# Shaping a Minibinder Against a Bacterial Cupin

We begin with a 70-residue helical minibinder, resting against the strands and loops of a bacterial cupin type-2 domain-containing protein. Everything we say about structure and binding comes from computational prediction, with nothing measured.

Here is the target: MQTGHLLTPLPPAGPDEALDTLLARGGVRIERIVSFGQASPEGFWYDQAEDEFVVLLSGAATLRFDDGREVQLTPGVWVDIPAHCRHRVEATAAGEPTVWLAVFWPAEAGEAEADQTDRTT

And here is our starting binder: QNVDKFPWGLYPPKARRIALLLVRYEGDHRAARQVAVALGLPRSDFDRYAKLGREAYDRYKAFAAEEAAQ

Predicted complex (target, then binder):
Amino acid sequence: MQTGHLLTPLPPAGPDEALDTLLARGGVRIERIVSFGQASPEGFWYDQAEDEFVVLLSGAATLRFDDGREVQLTPGVWVDIPAHCRHRVEATAAGEPTVWLAVFWPAEAGEAEADQTDRTT
Amino acid sequence: QNVDKFPWGLYPPKARRIALLLVRYEGDHRAARQVAVALGLPRSDFDRYAKLGREAYDRYKAFAAEEAAQ
């Protein structure tokens, strides 16, 4: 059994986000992500094979979805991002750290074969 | 082009793939990781080679800056 704290200590600010894998077992991966004002590069969209649950714990962020929706994340806001749901980070707060907790798991048993076929283009 | 002149062969193939993605995505680690995984690089392999890929990227950027100064 292990324990920890997601909000303290935080790594020092840097040019890249800080990513920590907290747990990876049974197909589930849990990451803490700390942003220091980073946003997705121009033209970049996430299109991931995993289902994702993400919650903002501190700071602020904006997610943009391929259908044009934007979600404003403040502490406590969570988002369910199904596999292949295209999204990007439009902004993270300047001048303070933004802390995310992200949980990833496989989209269903067998979807890896279907996903490979679906993603050959 | 400077990307064609840089000696990528000094780096393992997986580190080279990561470095080229970092060139493509403005040095953004999460973007490079997402695309690498989508193209079939296991996440554990990305994590294993990410430091060396970043080193190759940094050296490429220094090489490109030196070429521009000529």
């Amino acid at each position: 059994m292990q324990t920890g704290h997601l909000l303290t200590p935080l790594p020092p600010a840097g040019p890249d986000e800080a990513l920590d894998t907290l747990l990876a077992r049974g197909g589930v991966r849990i990451e803490r992500i700390v942003s220091f004002g980073q946003a997705s590069p121009e033209g970049f969209w996430y299109d991931q094979a995993e289902d994702e649950f993400v919650v903002l714990l501190s700071g602020a962020a904006t997610l943009r979805f391929d259908d044009g929706r934007e979600v404003q994340l403040t502490p406590g806001v969570w988002v369910d991002i199904p596999a292949h749901c295209r999204h990007r980070v439009e902004a993270t707060a300047a001048g303070e750290p933004t802390v995310w907790l992200a949980v990833f798991w496989p989209a269903e048993a067998g979807e890896a074969e279907a996903d490979q076929t679906d993603r050959t283009t | 082009q400077n990307v064609d002149k840089f000696p990528w062969g000094l780096y393992p193939p997986k580190a080279r793939r990561i470095a080229l993605l970092l060139v493509r995505y403005e040095g953004d680690h999460r973007a490079a990781r997402q695309v690498a995984v989508a193209l079939g690089l296991p996440r554990s392999d990305f994590d294993r080679y990410a430091k060396l890929g970043r080193e190759a990227y940094d050296r490429y950027k220094a090489f490109a800056a030196e070429e521009a100064a000529q």

The binder's second helix lies at the center of the interface. Its Arg30 and Arg33 form salt bridges with target Glu17 and Glu31, respectively, while its Ala31, Gln34 and Val35 gather around target Phe44. The preceding loop touches target Pro41 and Phe44, and the third helix reaches target Asp16 and Glu50.

Each round makes a mutation in the best design so far, which we call the baseline.

## 1. p.Asp28Asn

We start in the binder's loop, where Asp28, resting against target Pro41, becomes asparagine. With p.Asp28Asn, the binder is predicted to hold the target far more firmly, and this becomes our baseline.

Asn28 keeps that contact and adds a hydrogen bond to the backbone of target Ala39, while binder His29 and Arg54 gain contacts with target Asp16. An amide can donate a hydrogen bond where a carboxylate cannot, which probably explains the gain.

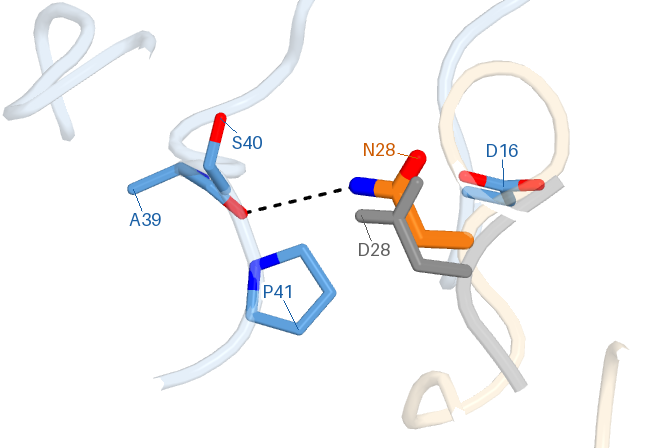
Here is p.Asp28Asn, with the old side chain gray, the new one orange, and target Asp16, Ala39, Ser40 and Pro41 blue. The close-ups each come from a single predicted structure, whose polar contacts are dashed; the text follows the consensus of the predictions, so the two can differ.

## 2. p.Arg30Lys

Binder Arg30 pairs with target Glu17 and lies against target Leu19, Ile33 and Tyr46. Looking at p.Arg30Lys, the computed binding verdict is strongly unfavorable, so we keep arginine.

The variant cannot be placed reliably on the target. Lysine preserves the charge, which suggests that the site also needs arginine's reach or its flat guanidinium group.

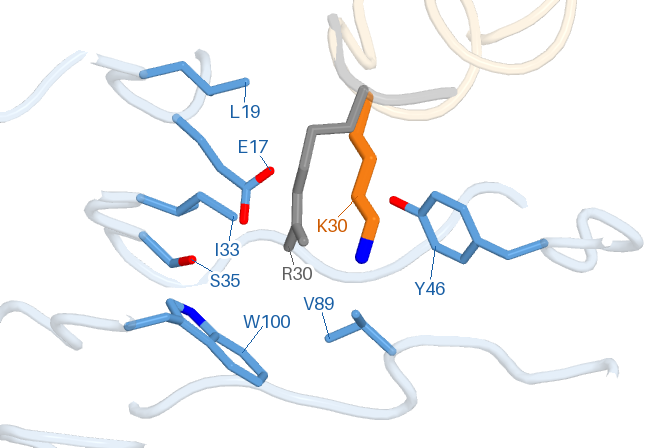
We see p.Arg30Lys laid onto the earlier pose, among target Glu17, Leu19, Ile33 and Tyr46.

## 3. p.Arg43Pro

In the third helix, binder Arg43 forms a salt bridge with target Glu50 and touches the like-charged target Arg29. Assuming the binder acquires p.Arg43Pro, we expect a far less stable complex. The baseline stands.

Proline still touches target Arg29, but the salt bridge disappears, and binder Gln34 loses contacts with target Phe44 and Asp47. Proline's constrained backbone may compound the loss of charge.

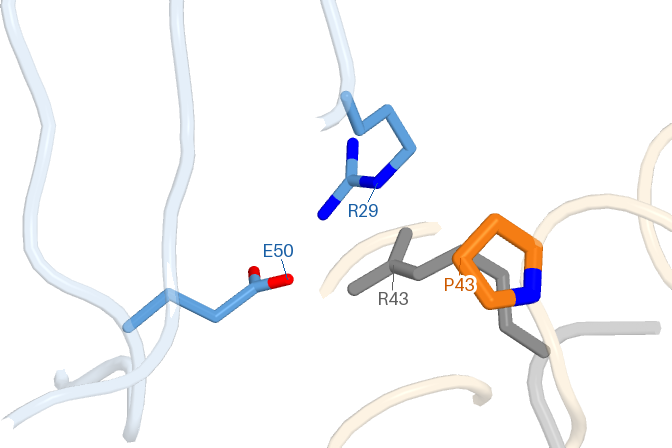
This is p.Arg43Pro beside target Arg29 and Glu50.

## 4. p.His29Leu

Binder His29 leans on target Leu19, and its backbone hydrogen-bonds to target Asp16. A quick look at the prediction for p.His29Leu: it seems to help binding, and we carry it forward.

Leucine sits against both residues, without that hydrogen bond. Binder Arg30 gains a hydrogen bond to target Tyr46 and binder Arg33 reaches target Leu19, although binder Gln34 lets go of target Asp47 and Gln48. A compact aliphatic side chain may seat this helix better.

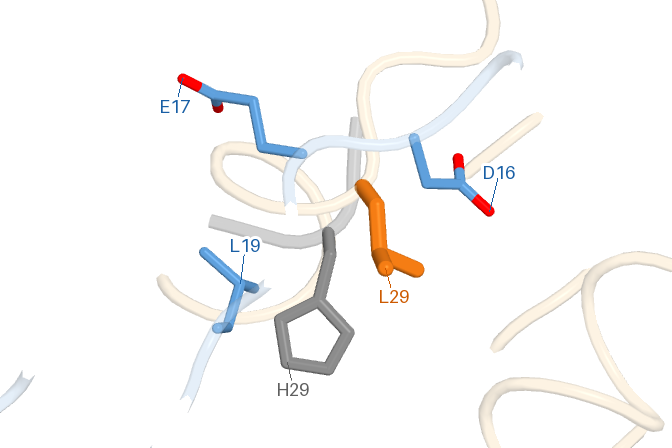
Target Asp16, Glu17 and Leu19 appear around p.His29Leu.

## 5. p.Leu22Met

Now to the first helix, where binder Leu22 makes no consistent contact with the target. With p.Leu22Met, the modelled binder holds the target more firmly, so methionine joins the baseline.

Met22 only grazes target Asp16, and binder Arg30 loses some packing against target Glu17. Methionine's flexibility might help, but the contacts do not explain the gain.

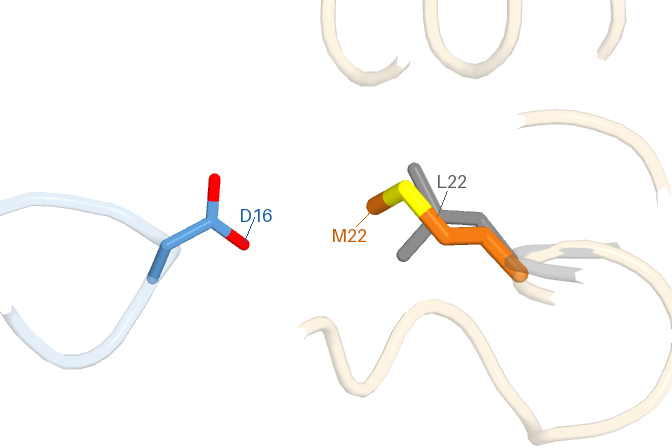
Here we have p.Leu22Met with target Asp16.

## 6. p.Arg54Lys

Binder Arg54 rests on target Pro15 and forms a salt bridge with target Asp16. For p.Arg54Lys, the predicted verdict on binding is strongly unfavorable, and arginine stays.

Lysine retains the salt bridge but no longer covers the proline. So charge alone appears insufficient here, and arginine's broader end probably supplies useful packing.

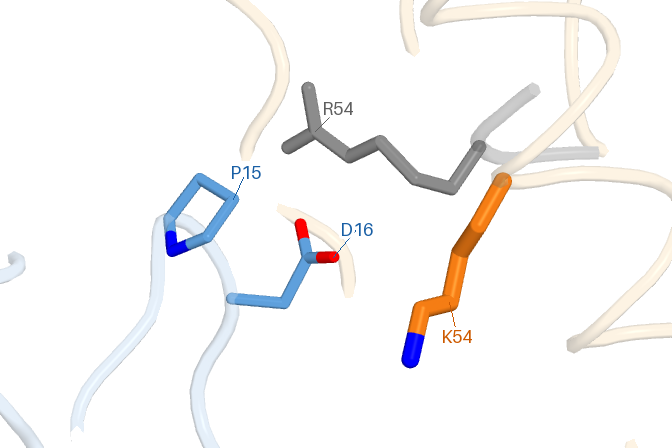
This view shows p.Arg54Lys near target Pro15 and Asp16.

## 7. p.Met22Trp

We return to binder Met22, which just brushes target Asp16. If the binder acquires p.Met22Trp, the complex is predicted to be much less stable. We keep methionine.

Tryptophan makes the same faint contact, while hydrogen bonds vanish between binder Glu26 and target Glu42, and between binder Arg30 and target Tyr46. The bulky ring may displace its neighbors while offering the target nothing new.

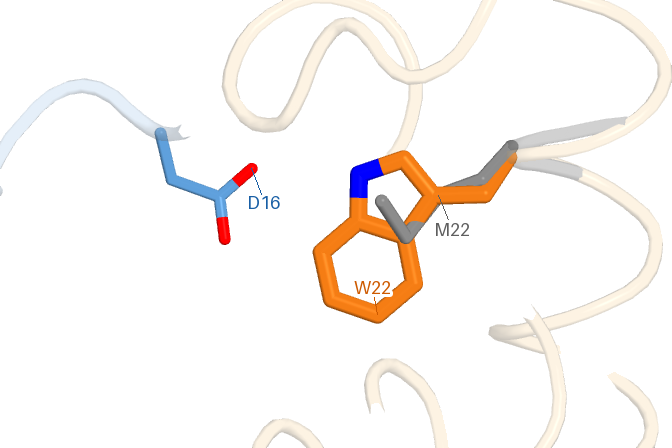
Target Asp16 is drawn alongside p.Met22Trp.

## 8. p.Arg30His

Binder Arg30 now hydrogen-bonds to target Tyr46, in addition to its original packing and its salt bridge with target Glu17. In brief, p.Arg30His seems to hurt predicted binding badly, and the baseline is unchanged.

No trustworthy bound arrangement emerges. Histidine is shorter and mostly neutral, so, as with lysine, we infer that it cannot supply arginine's combination of shape and charge.

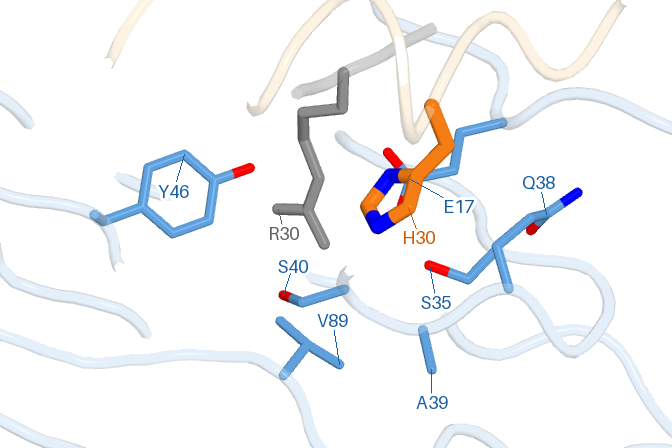
We see p.Arg30His with target residues including Glu17, Ser35 and Tyr46.

## 9. p.Ala31Val

Binder Ala31 nestles against target Pro41 and Phe44. With p.Ala31Val, the binder is predicted to hold the target about as firmly, so we stay with alanine.

Valine touches the same residues. Binder Arg30 gains packing against target Glu17 but loses its hydrogen bond to target Tyr46, and binder Gln34 leaves target Phe44. A little extra bulk apparently fits, without a net benefit.

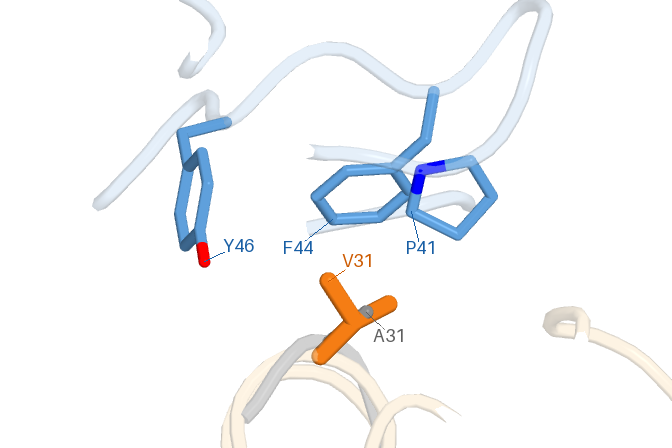
Here is p.Ala31Val beside target Pro41, Phe44 and Tyr46.

## 10. p.Glu26Pro

Binder Glu26 touches target Pro41 and hydrogen-bonds to the backbone of target Glu42, despite their like charges. Looking at p.Glu26Pro, the modelled binding verdict is strongly unfavorable. Glutamate remains.

Proline has no lasting contact with the target. Binder Asp47 gains a hydrogen bond to target Thr21, but binder Arg30 loses its bond to target Tyr46, and binder Arg54 leaves target Pro15. Proline may reshape the loop and shift the whole binder.

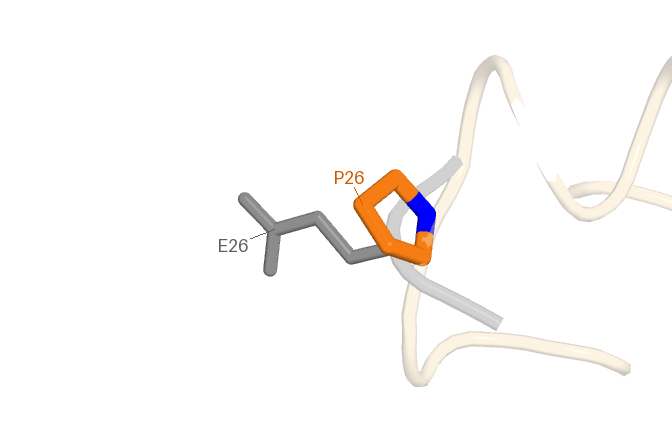
For p.Glu26Pro, the old binder is laid onto the new pose, with no target residue close enough to draw.

## 11. p.Val35Ile

In our baseline, binder Val35 only skims target Phe44. Assuming the binder acquires p.Val35Ile, we expect a complex about as stable as before, and we retain valine.

The longer isoleucine does settle against that ring. Since the fuller contact brings no clear gain, this position probably contributes little.

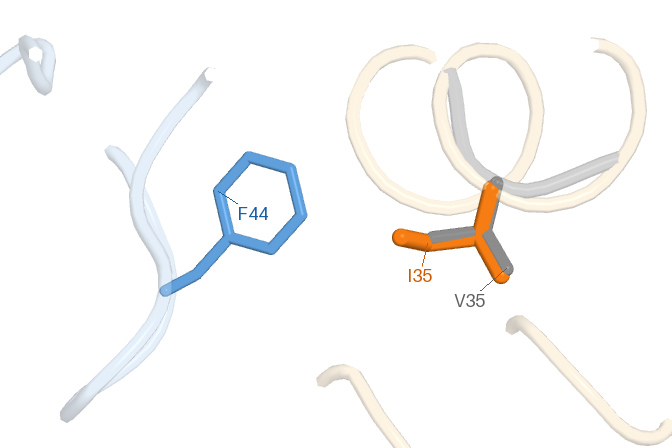
This is p.Val35Ile next to target Phe44.

## 12. p.Asn28Leu

Back in the loop, binder Asn28 touches target Pro41 and hydrogen-bonds to the backbone of target Ala39. A quick pass on p.Asn28Leu: it seems to hurt computed binding, so asparagine stays.

Leucine lies against target Gln38 and Pro41 but cannot make that bond. Hydrogen bonds elsewhere are both gained and lost. Taken with the aspartate we started from, this suggests a preference for a neutral hydrogen-bond donor.

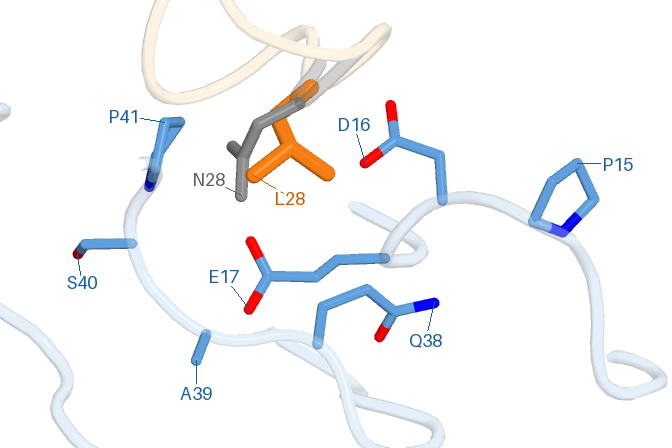
We see p.Asn28Leu with target residues including Asp16, Gln38, Ala39 and Pro41.

## 13. p.Leu29Tyr

Binder Leu29 currently rests against target Asp16. With p.Leu29Tyr, the binder is predicted to hold the target far less firmly, and we keep leucine.

Tyrosine touches both Asp16 and Leu19 on the target, yet binder Glu26 loses its hydrogen bond to target Glu42. The larger ring may nudge the loop, though these contacts hardly account for so large a drop.

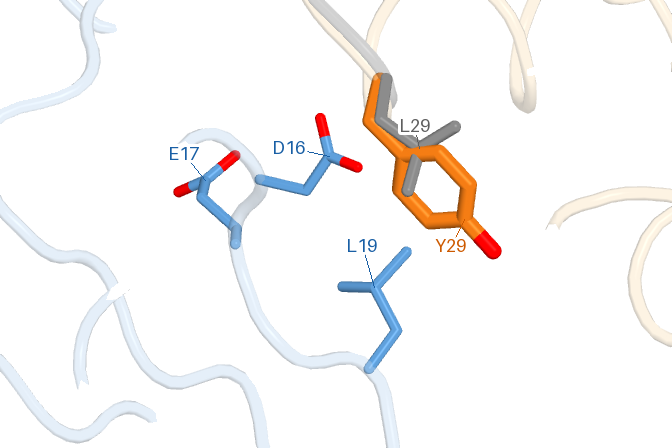
Target Asp16, Glu17 and Leu19 frame p.Leu29Tyr.

## 14. p.Glu26Asp

Next we shorten binder Glu26, which reaches target Pro41 and the backbone of target Glu42. For p.Glu26Asp, the computed binding verdict is roughly neutral, leaving the baseline in place.

Aspartate only brushes the proline and loses the hydrogen bond. That bond therefore looks dispensable, which points toward backbone shape as the trouble with p.Glu26Pro.

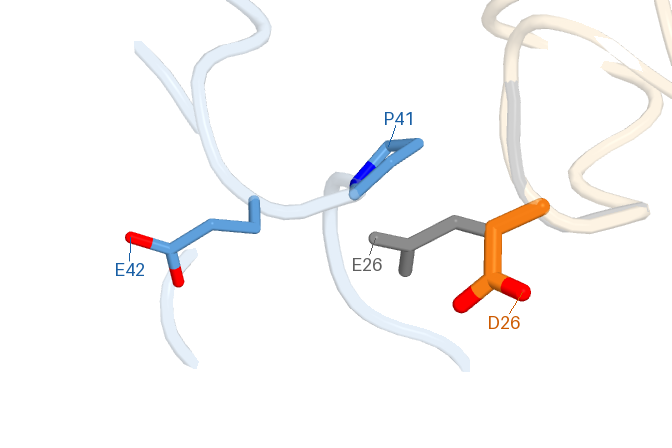
Here is p.Glu26Asp with target Pro41 and Glu42.

## 15. p.Ala31Tyr

Consider binder Ala31 again, with its methyl group against target Pro41 and Phe44. Should the binder acquire p.Ala31Tyr, the complex is expected to be far less stable. Alanine stays.

The prediction gives no dependable placement, so we have no new contacts to inspect. Most likely, a space that accepts valine is too small for an aromatic ring.

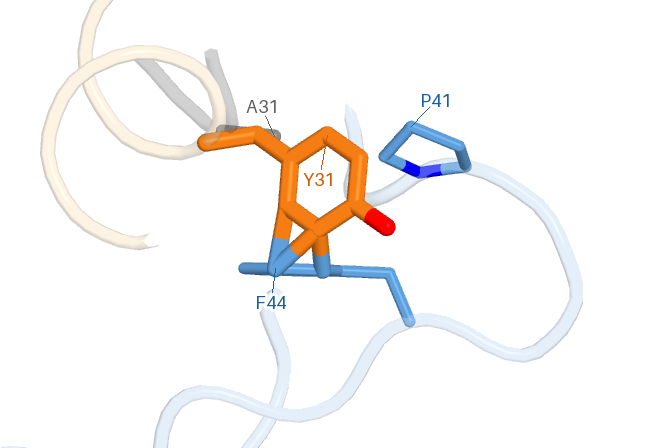
This view shows p.Ala31Tyr with target Pro41 and Phe44.

## 16. p.Val35Asp

Now we put a charge at binder Val35, on the fringe of target Phe44. In short, p.Val35Asp seems about neutral for predicted binding, and we do not carry it forward.

Aspartate makes no persistent target contact. Binder Tyr25 picks up target Pro41, while binder Glu26 loses its hydrogen bond. Tolerance of both isoleucine and aspartate suggests that this position is peripheral.

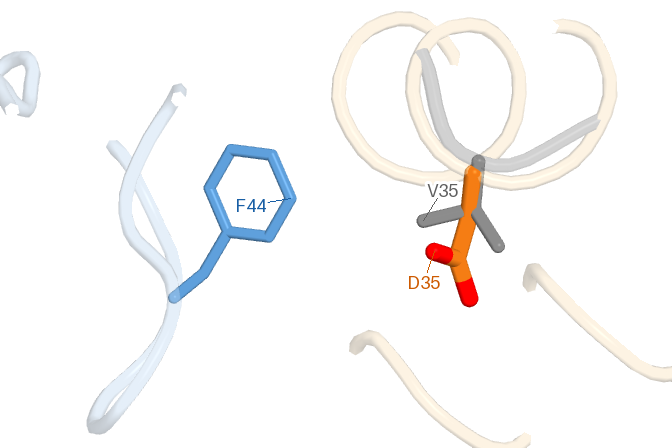
Target Phe44 is drawn with p.Val35Asp.

## 17. p.Ala31Lys

Here lysine replaces binder Ala31, the small neighbor of target Pro41 and Phe44. With p.Ala31Lys, the modelled binder holds the target much less firmly, so we retain alanine.

How this variant would sit is uncertain. A long, charged side chain probably suits this tight, nonpolar spot poorly.

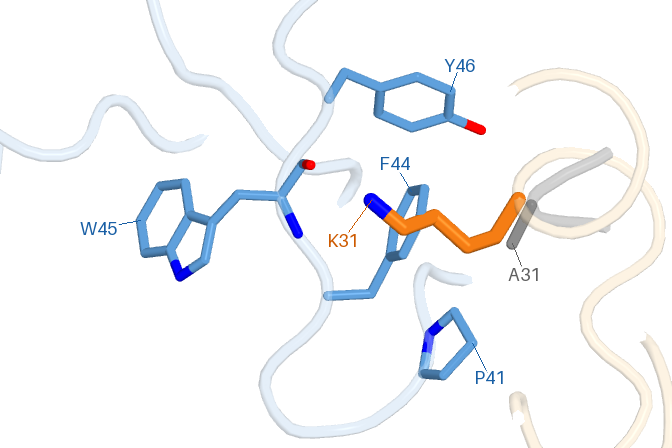
We see p.Ala31Lys laid onto the earlier pose, beside target Pro41, Phe44, Trp45 and Tyr46.

## What this target wants

Our best design overall carries p.Asp28Asn + p.His29Leu + p.Leu22Met, and its predicted binding is far better than the start's, with a confidently modelled interface.

Here is its sequence: QNVDKFPWGLYPPKARRIALLMVRYEGNLRAARQVAVALGLPRSDFDRYAKLGREAYDRYKAFAAEEAAQ

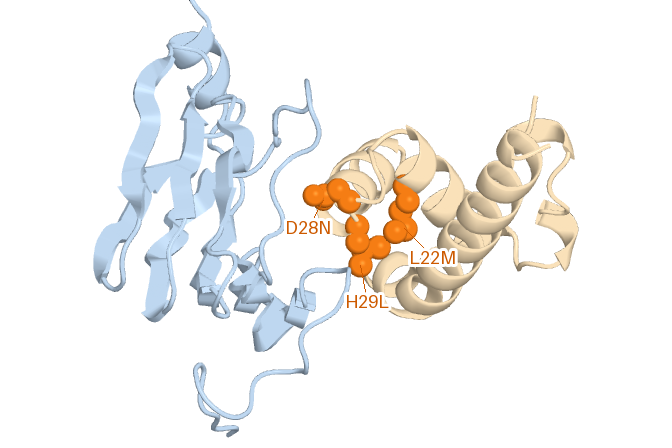
The whole complex shows the target in pale blue, the binder in pale orange, and the side chains that differ from the start as orange spheres.

So what do the predictions favor? They favor arginine at binder position 30, joining target Glu17 to the surface of Leu19, Ile33 and Tyr46, and at position 54, engaging target Pro15 and Asp16. Lysine substitutes at neither. Arginine also beats proline at binder position 43, although its salt bridge is absent from the final model.

At binder position 28, they favor a neutral amide that can bond to the target's backbone. Position 31 should stay small and nonpolar against target Pro41 and Phe44. Leucine does best of the residues tried at binder position 29, and methionine at 22, for less certain reasons. Binder Tyr25, Arg33 and Gln34 also line the interface, but their preferences are untested.

There is room to vary binder position 35, and either acidic residue serves at 26. The predictions steer us away from large aromatic rings at binder positions 22, 29 and 31, histidine at 30, lysine at 31, and proline at 26 or 43.